The target is RatA, the ribosome-associated toxin of the bacterial RatAB toxin-antitoxin module.

Target sequence: MTEIHRSAQVPYGAAQMYALVTDVASYPQFLPWCDNVEVLQESDAEVQARVSLAVGKLHQHFTTRNRLQPYDSVVMELVEGPFKHLTGFWKFQPLDAGCHVSLDMRFEFKNTLTRLALGGPFNKFANTLMDAFIQRAHDMYG

Starting minibinder sequence: SKKEQIEKIFEYYIKKGEELKKKYNTKEVKDNVQEYKILLSNLADKLEERLKDVTVEEAEKKMSEFFSYFKKAVETGNYTEFEKYVEELLKQ

Computed backbone of the complex, before any changes:
């Protein structure tokens, strides 16, 4: 089980940061290694999406269900993919000027071969998510 | 060029993996062939980074060996030897 925790204070509001995280169709525009997102189902309370990552010359994908609490939090759960477990939790806490954004992510690959093939690329993707969202916020709101 | 020849060898062993997927047609083999292809791509990239130190014959030998371990794993349903072989390759 790999666990990642990242947090940052940004000068943008909780609603602004929430909007970036929940706009999954835009991910290929700014997330490293993400070359496609297909929105499978979308409602006020959840988004189900298939995310495709570039892995060298090839691609691997996984499908998530994102449960939404507007402007407050997003819970990401695995629907299908090369994992035994994959969960994510985004939290957006308003501050007097801006917000505190945090991401908790936990994952385990389905077996040893999958970990050997995807471990490096996926760990790099997971560890750069917060930085990529902060940069996107600067580009969009700064 | 040597890079182009290595890429053709890579494509050949990608096709060999697809043949195993068709022959054994199970969810396990389908999933494991995808991981094999990703790992073979990594090996090919490493060989291309060392073009002045590696001949085309050596590159083909390495990819053929890589496929042989994977093929044996598919045939026996036991991936332990292939996983150990890959782990040793990744230590470089």
């Amino acid at each position: 089980m790999t666990e990642i925790h990242r947090s940052a204070q940004v000068p943008y509001g909780a609603a602004q940061m929430y909007a970036l995280v929940t706009d999954v169709a835009s991910y290929p525009q700014f997330l490293p290694w993400c070359d496609n997102v297909e929105v499978l189902q979308e409602s006020d309370a959840e988004v189900q999406a298939r995310v495709s990552l570039a892995v060298g010359k090839l691609h691997q994908h996984f499908t998530t269900r994102n449960r939404l609490q507007p402007y407050d939090s997003v819970v990401m759960e695995l629907v299908e993919g090369p994992f035994k477990h994959l969960t994510g939790f985004w939290k957006f806490q308003p501050l007097d000027a801006g917000c505190h954004v945090s991401l908790d992510m936990r994952f385990e690959f389905k077996n040893t071969l999958t970990r050997l093939a995807l471990g490096g690329p996926f760990n790099k993707f997971a560890n750069t998510l917060m930085d990529a969202f902060i940069q996107r916020a600067h580009d969009m709101y700064g | 060029s040597k890079k182009e020849q290595i890429e053709k060898i890579f494509e050949y062993y990608i096709k060999k993996g697809e043949e195993l997927k068709k022959k054994y047609n199970t969810k396990e083999v389908k999933d494991n062939v995808q991981e094999y292809k990703i790992l073979l791509s990594n090996l090919a990239d490493k060989l291309e980074e060392r073009l002045k130190d590696v001949t085309v014959e050596e590159a083909e030998k390495k990819m053929s060996e890589f496929f042989s371990y994977f093929k044996k794993a598919v045939e026996t349903g036991n991936y332990t030897e292939f996983e150990k072989y890959v782990e040793e390759l990744l230590k470089q």

All structures and changes in binding described here were computed, and none was measured.

## Variant 1

The binder changes E35A, S41A and L90K raised predicted affinity and became the baseline. On helix 2, A35 kept glutamate's contact with target L113 but gave up T114 and A117, while A41 settled against target L58. On helix 4, K90 still lay against target L116 and added a hydrogen bond to its backbone.

Binder N32 and Q34 gained hydrogen bonds to target N111 and Q60, respectively, although binder E87 lost its salt bridge to target R115. A smaller residue at 35 may have let helix 2 fit more snugly, but no change was tested alone.

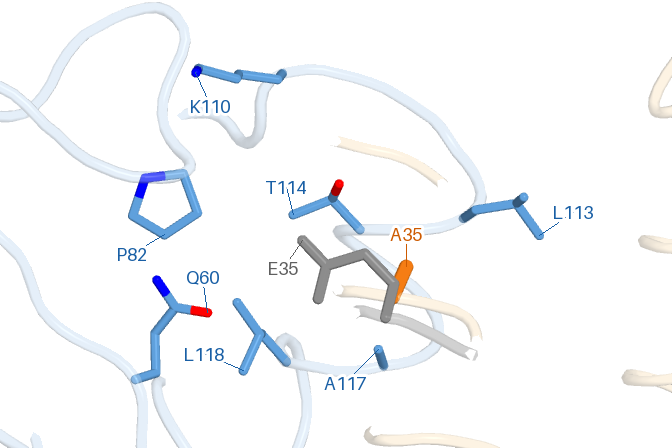
E35A near target L113, T114 and A117, with the old side chain gray, the new one orange and target residues blue. These views use one predicted model apiece and draw its polar contacts as dashes; the description keeps to bonds found in a majority of the models.

## Variant 2

With F10N, L39R and F82Y, predicted affinity fell sharply. No reliable complex emerged, so only the old contacts offered clues: F10 had rested on target K57, L39 on target L116 and A117, and F82 on target L113. Adding polarity or charge to these largely nonpolar contacts was plausibly costly.

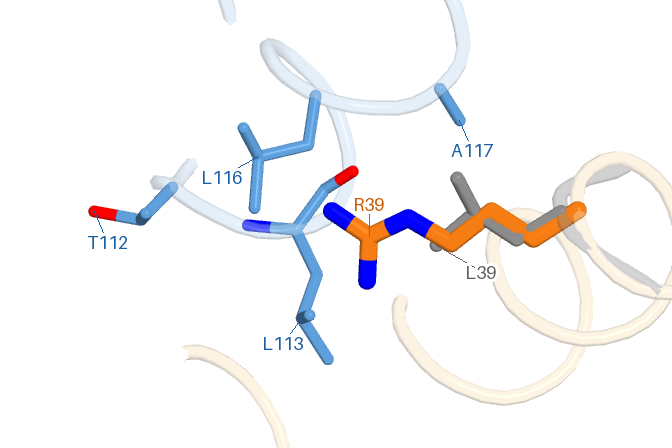
L39R near target L116 and A117, with the variant overlaid on the baseline pose.

## Variant 3

E7Y, A35L and E48W made the modelled interaction much weaker. L35 reached beyond target L113 to T114, A117 and L118, but W48 could not keep glutamate's salt bridge to target K57, and Y7 found no stable partner. Binder D31 also lost its salt bridge to target K110. Wider contact at one position did not mean a better interface.

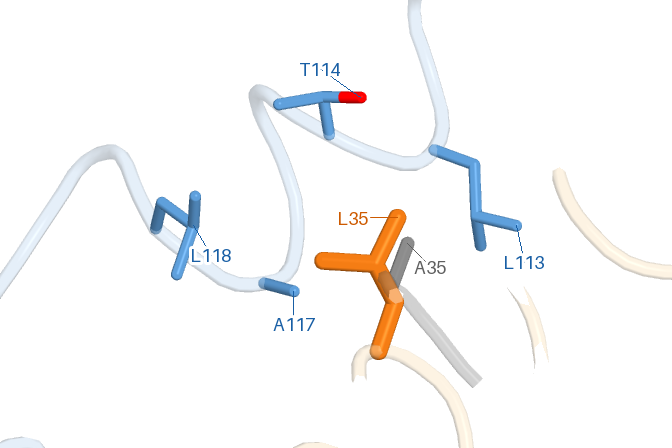
A35L among target L113, T114, A117 and L118.

## Variant 4

The combination of E11K, L51A and Y69R was superior by the score and was carried forward. None of these positions, on helices 1, 2 and 3, held a stable target contact before or after, so direct contacts did not explain the gain. The helices may have shifted, since target L113 now met binder L39 and F70 while drawing away from binder Y79.

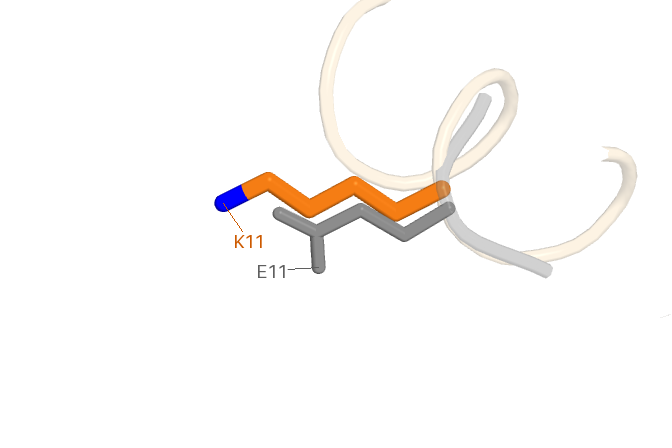
E11K, with no target residue close enough to draw.

## Variant 5

K27L and E87Q left predicted affinity essentially unchanged and were not kept. L27 removed a positive charge near target K110, and Q87 lay against target L116 as glutamate had. Relieving a repulsion can help, but flexible lysines exposed to water may repel each other only weakly.

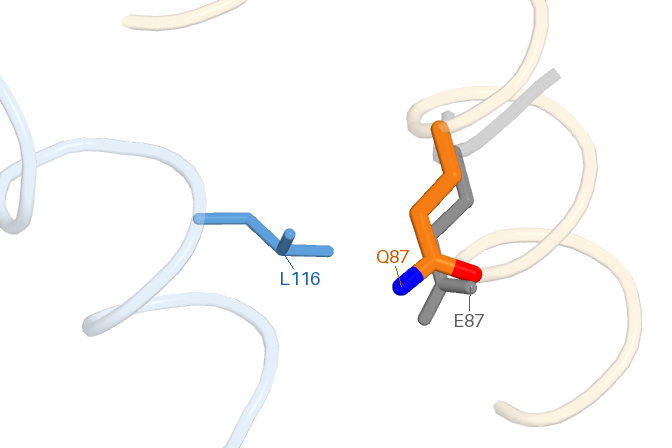
E87Q beside target L116.

## Variant 6

The modelled interaction weakened with N32T, D45Q and K90R. T32 still touched target L113 but lacked the hydrogen bond to N111, neutral Q45 lost the salt bridge to target K57, and R90 no longer bonded to the backbone of target L116. Each change looked mild, yet each removed a polar contact that depended on reach, geometry or charge.

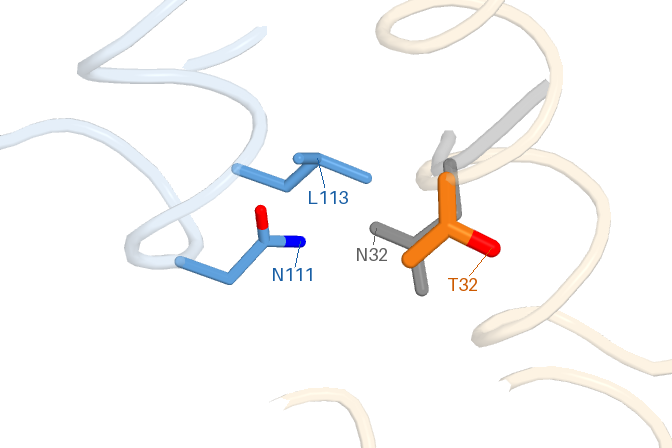
N32T beside target N111 and L113.

## Variant 7

A44L, Y79E and E87D proved inferior by the score. L44 made fuller contact with target K57, but binder F10 and D45 both lost that lysine, suggesting that leucine displaced its existing partners. On helix 4, E79 lost tyrosine's faint contact with target L113, and the shorter D87 only grazed target L116.

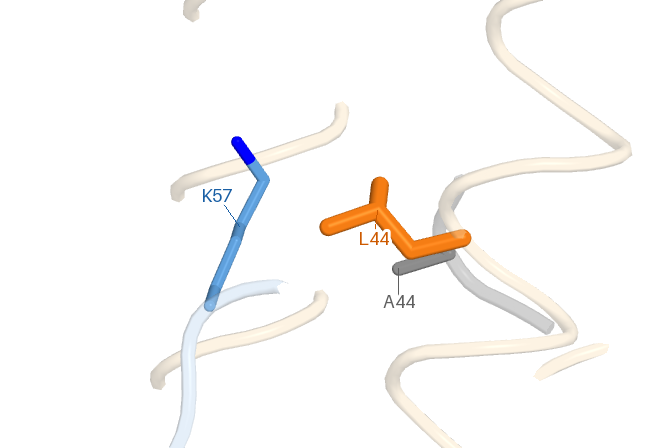
A44L next to target K57.

## Variant 8

A35D and Y79H brought a large fall in predicted affinity. D35 hydrogen-bonded to target T114, including its backbone, while H79 had no lasting contact. Binder N32 lost its bond to target N111, A41 left target L58, and F70 left target L113. The new bonds probably did not repay the cost of stripping water from a carboxylate beside nonpolar residues.

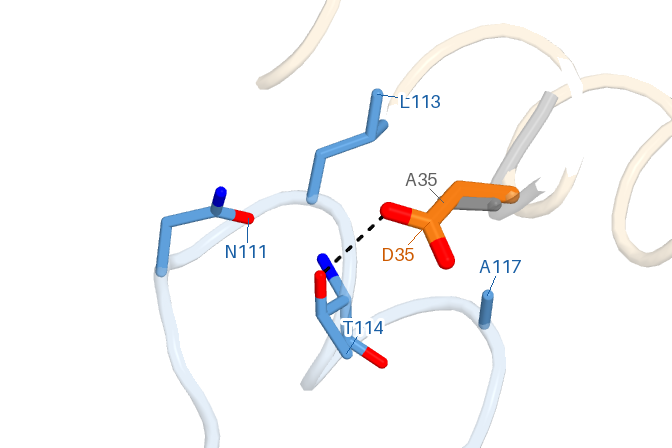
A35D with target N111, L113, T114 and A117.

## Variant 9

After D31E, I38F and E87F, the modelled interaction was about as strong as before, and the baseline stood. E31 preserved the salt bridge to target K110. F38 kept target L58 and L118 and traded A117 for V55, H59 and Q60, while F87 left target L116. Binder Q34 lost its hydrogen bonds to target H59 and Q60, perhaps offsetting the ring's broader contact.

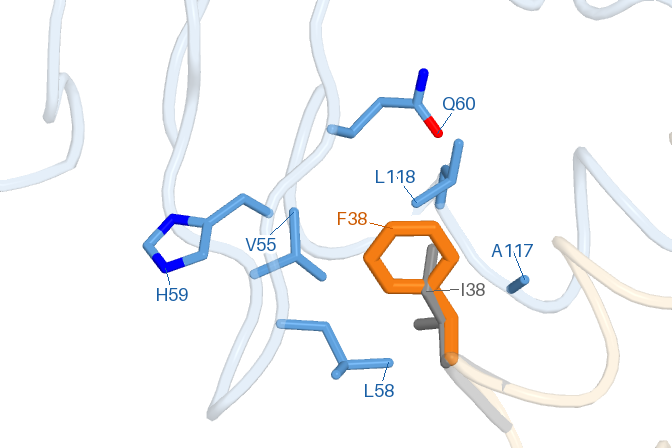
I38F among target V55, L58, H59, Q60, A117 and L118.

## Variant 10

Predicted affinity fell with N32L and K37V. L32 lay against target N111 and L113, but its hydrocarbon side chain could not reproduce asparagine's hydrogen bond. V37, like the lysine before it, merely brushed target L58. Binder Q34 also lost its bond to the backbone of target H59, so lost polar contacts may have contributed.

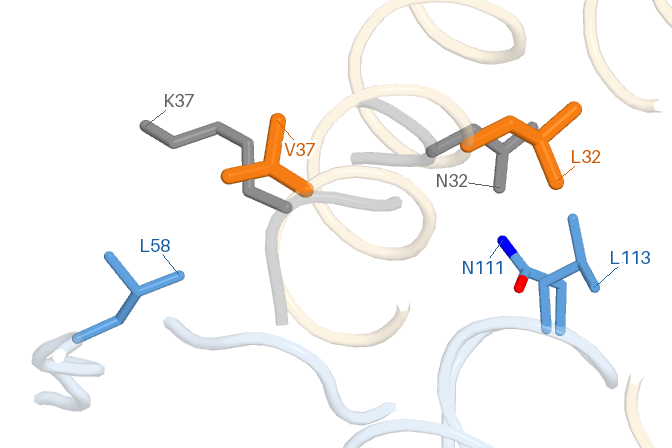
N32L and K37V with target L58, N111 and L113.

## Variant 11

The pair K27Q and E83W was far inferior by the score. E83 had rested against target T112 and L116, whereas W83 held no stable contact, and binder L39 and F70 both came away from target L113. Q27 removed the charge near target K110. Because losing that charge had been tolerated in variant 5, the bulky tryptophan was the likelier cause.

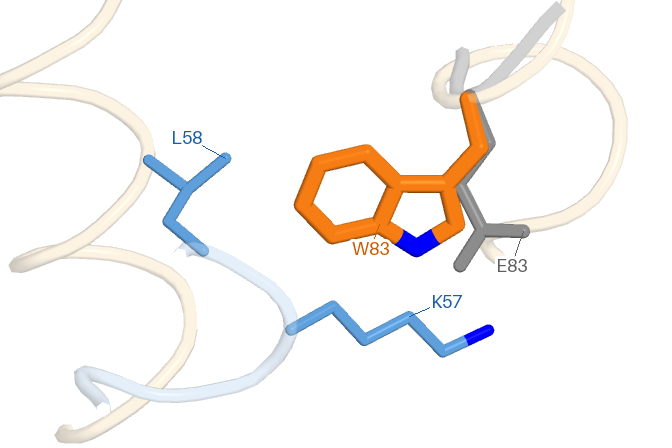
E83W with target K57 and L58, the old binder overlaid on the new pose.

## Variant 12

A41Y, D45E and K90F made no appreciable difference to predicted affinity and were set aside. Y41 met target G56 and K57 in place of L58, E45 lost the salt bridge to target K57, and F90 lost target L116. Binder F10 and E48 also let go of target K57. The contacts did not readily explain the tie, unless tyrosine compensated for these losses.

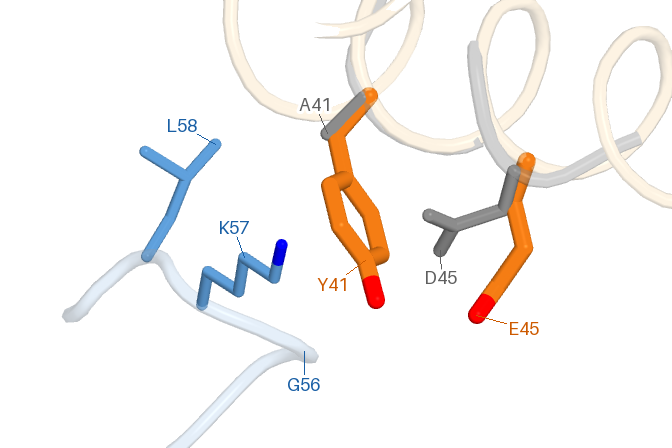
A41Y and D45E near target G56, K57 and L58.

## Variant 13

F10Y, A35S and E48L weakened the modelled interaction greatly. Y10 stayed on target K57, but L48 could form no salt bridge there. S35 added a hydrogen bond to target T114, while binder N32 lost its bond to target N111 and binder A41 left target L58. As in variant 8, bonding to target T114 came with a looser fit elsewhere.

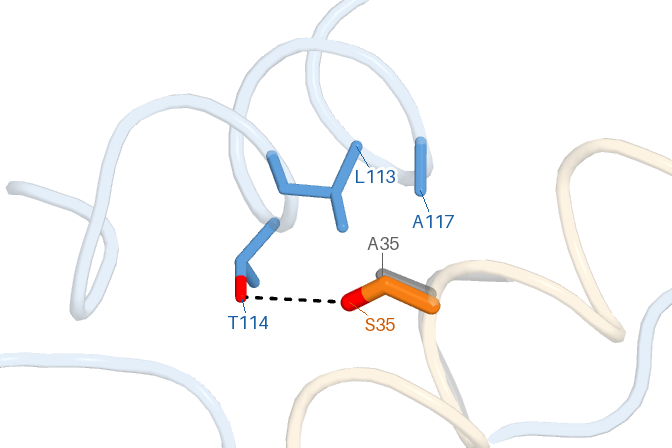
A35S beside target L113, T114 and A117.

## Variant 14

Predicted affinity dropped steeply with A41V, E48Q and E83R, and the binder could not be placed with confidence. In the baseline, A41 had touched target L58, E48 had paired with target K57, and E83 had lain against target T112 and L116. Crowding by valine, the removal of one charge or the reversal of another could each have contributed.

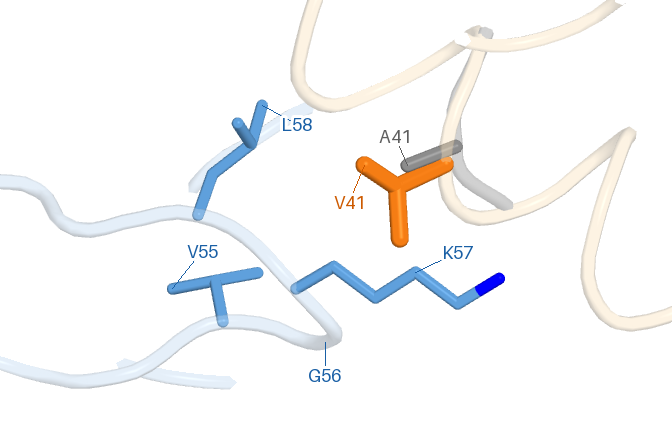
A41V near target V55, G56, K57 and L58.

## Variant 15

The variant carrying K27P, A35I and E48K was inferior by the score. P27 removed the like charge near target K110, while K48 gave up the salt bridge to target K57. I35 spread onto target T114, A117 and L118, and binder N32 lost both target N111 and L113. Bulk at 35 may have lifted the preceding helical turn away.

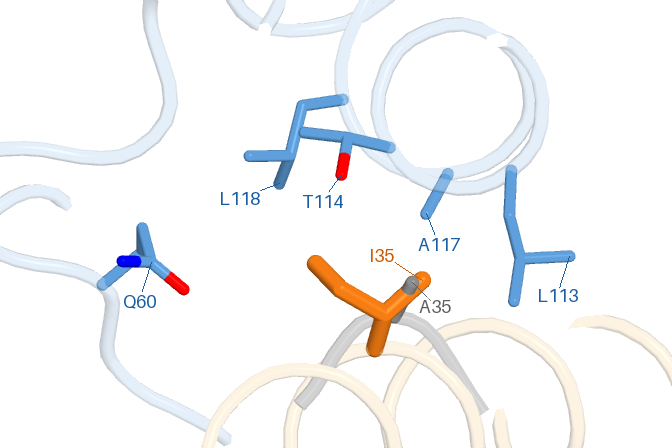
A35I among target Q60, L113, T114, A117 and L118.

## Variant 16

K27P together with N32Y strengthened the modelled interaction, and both entered the baseline. Y32 lay against target N111 and L113 without asparagine's hydrogen bond, and P27 again removed the charge near target K110. Binder E83 gained a bond to the backbone of target L113, though binder K90 lost its close packing with target L116.

Leucine at 32 had touched the same residues in variant 10, so a broad aromatic ring may suit this surface better. Its effect could not be separated from that of the proline.

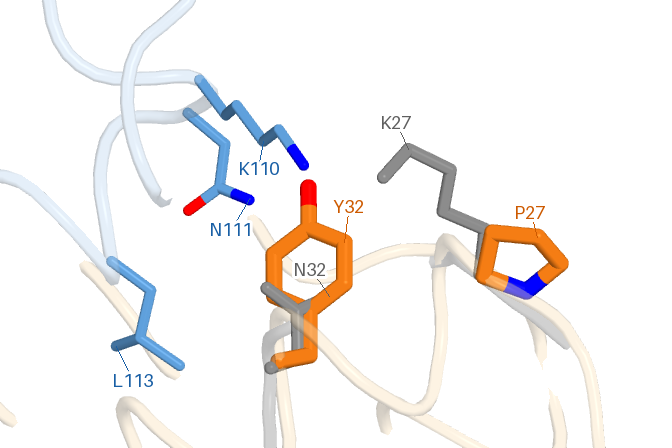
N32Y and K27P near target K110, N111 and L113.

## Variant 17

A35Q, L39F and A44Y were far inferior by the score and yielded no trustworthy complex. Previously, A35 and L39 had both met target L113, L39 had also met target A117, and A44 had skimmed target K57. Enlarging all three side chains probably left helix 2 too little room.

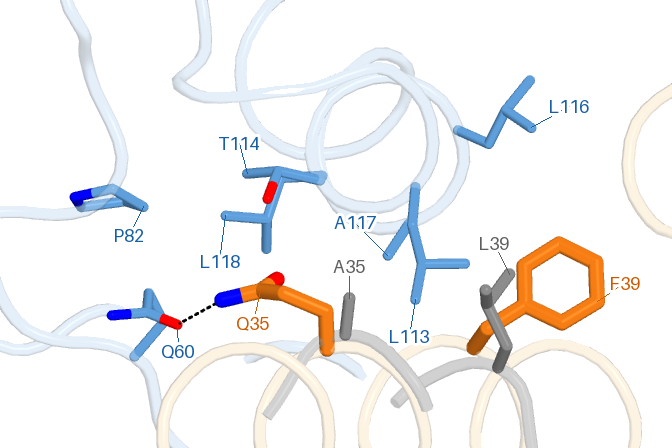
A35Q and L39F near target L113, T114, L116, A117 and L118.

## Variant 18

With Y32Q, A35L and L39V, the modelled interaction became far weaker, and the binder's position was uncertain. All three original residues had touched target L113 from successive turns of helix 2. Trimming the outer two while enlarging the middle one may have spoiled the shape that received this leucine.

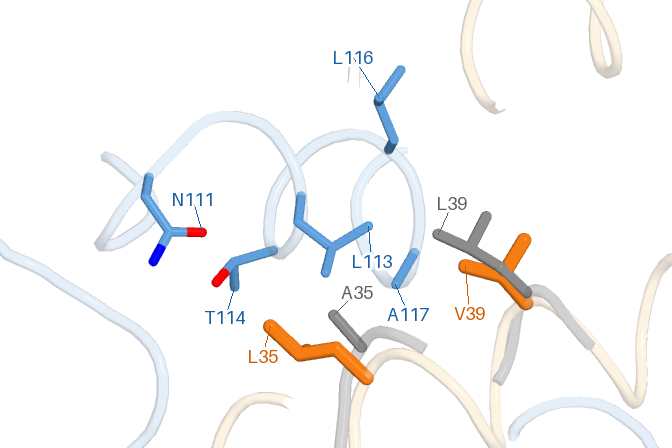
A35L and L39V with target N111, L113, T114, L116 and A117.

## Variant 19

Q34S, A41W and V86L lowered predicted affinity by a wide margin. The short S34 lost the hydrogen bonds to target H59 and Q60, and L86 kept only a glancing contact with target L116. W41 met target G56 and K57 but left L58, while binder F10 and D45 lost target K57. Tyrosine at 41 had accompanied similar losses in variant 12 without a net penalty, so bulk there was not a sufficient explanation.

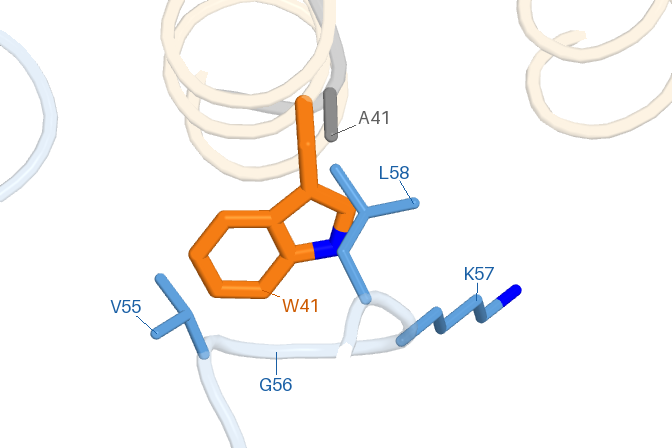
A41W near target V55, G56, K57 and L58.

## The final design

Variant 16 was the best design, with predicted affinity far above that of the start. It carried E35A, S41A and L90K from variant 1, E11K, L51A and Y69R from variant 4, and its own K27P and N32Y.

Final sequence: SKKEQIEKIFKYYIKKGEELKKKYNTPEVKDYVQAYKILLANLADKLEERAKDVTVEEAEKKMSEFFSRFKKAVETGNYTEFEKYVEELKKQ

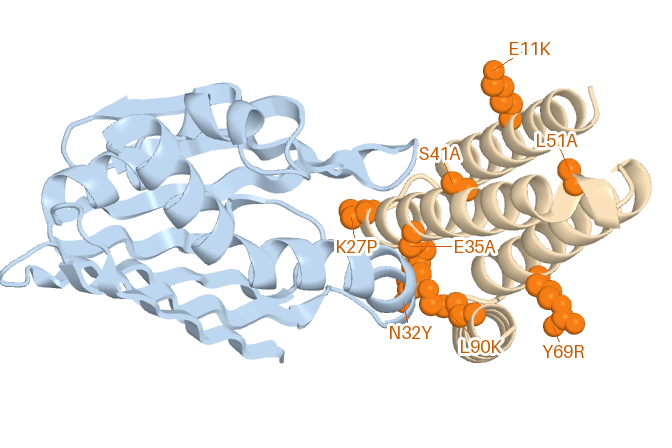
The final complex, with the target pale blue, the binder pale orange and side chains that differ from the start as orange spheres.

The predictions favored a closely fitted, mostly nonpolar surface around target L113, built from binder Y32, A35, L39, F70 and F82, with an aromatic ring at 32 and a very small side chain at 35. Hydrophobic I38 spanned target L58, A117 and L118, and A41 sat against target K57 and L58. On helix 4, V86 and E87 covered target L116.

Around this core, they favored polar side chains with the right reach. Binder Q34 bonded to target H59 and Q60, and binder E83 and K90 to the backbone of target L113 and L116, respectively. Acidic residues met the lysines: binder D31 paired with target K110, and binder E7 and D45 with target K57, which also rested against binder F10. Binder E48 no longer showed its salt bridge in the final model, although every variant that replaced it had lost predicted affinity.

The predictions disfavored variants with anything larger or more polar than alanine at binder position 35, or with L39 or E83 replaced. These changes always came with others, so the preferences remain inferences. Extra bulk or a new hydrogen bond was generally worth avoiding when it loosened the neighboring contacts with target L113 or K57.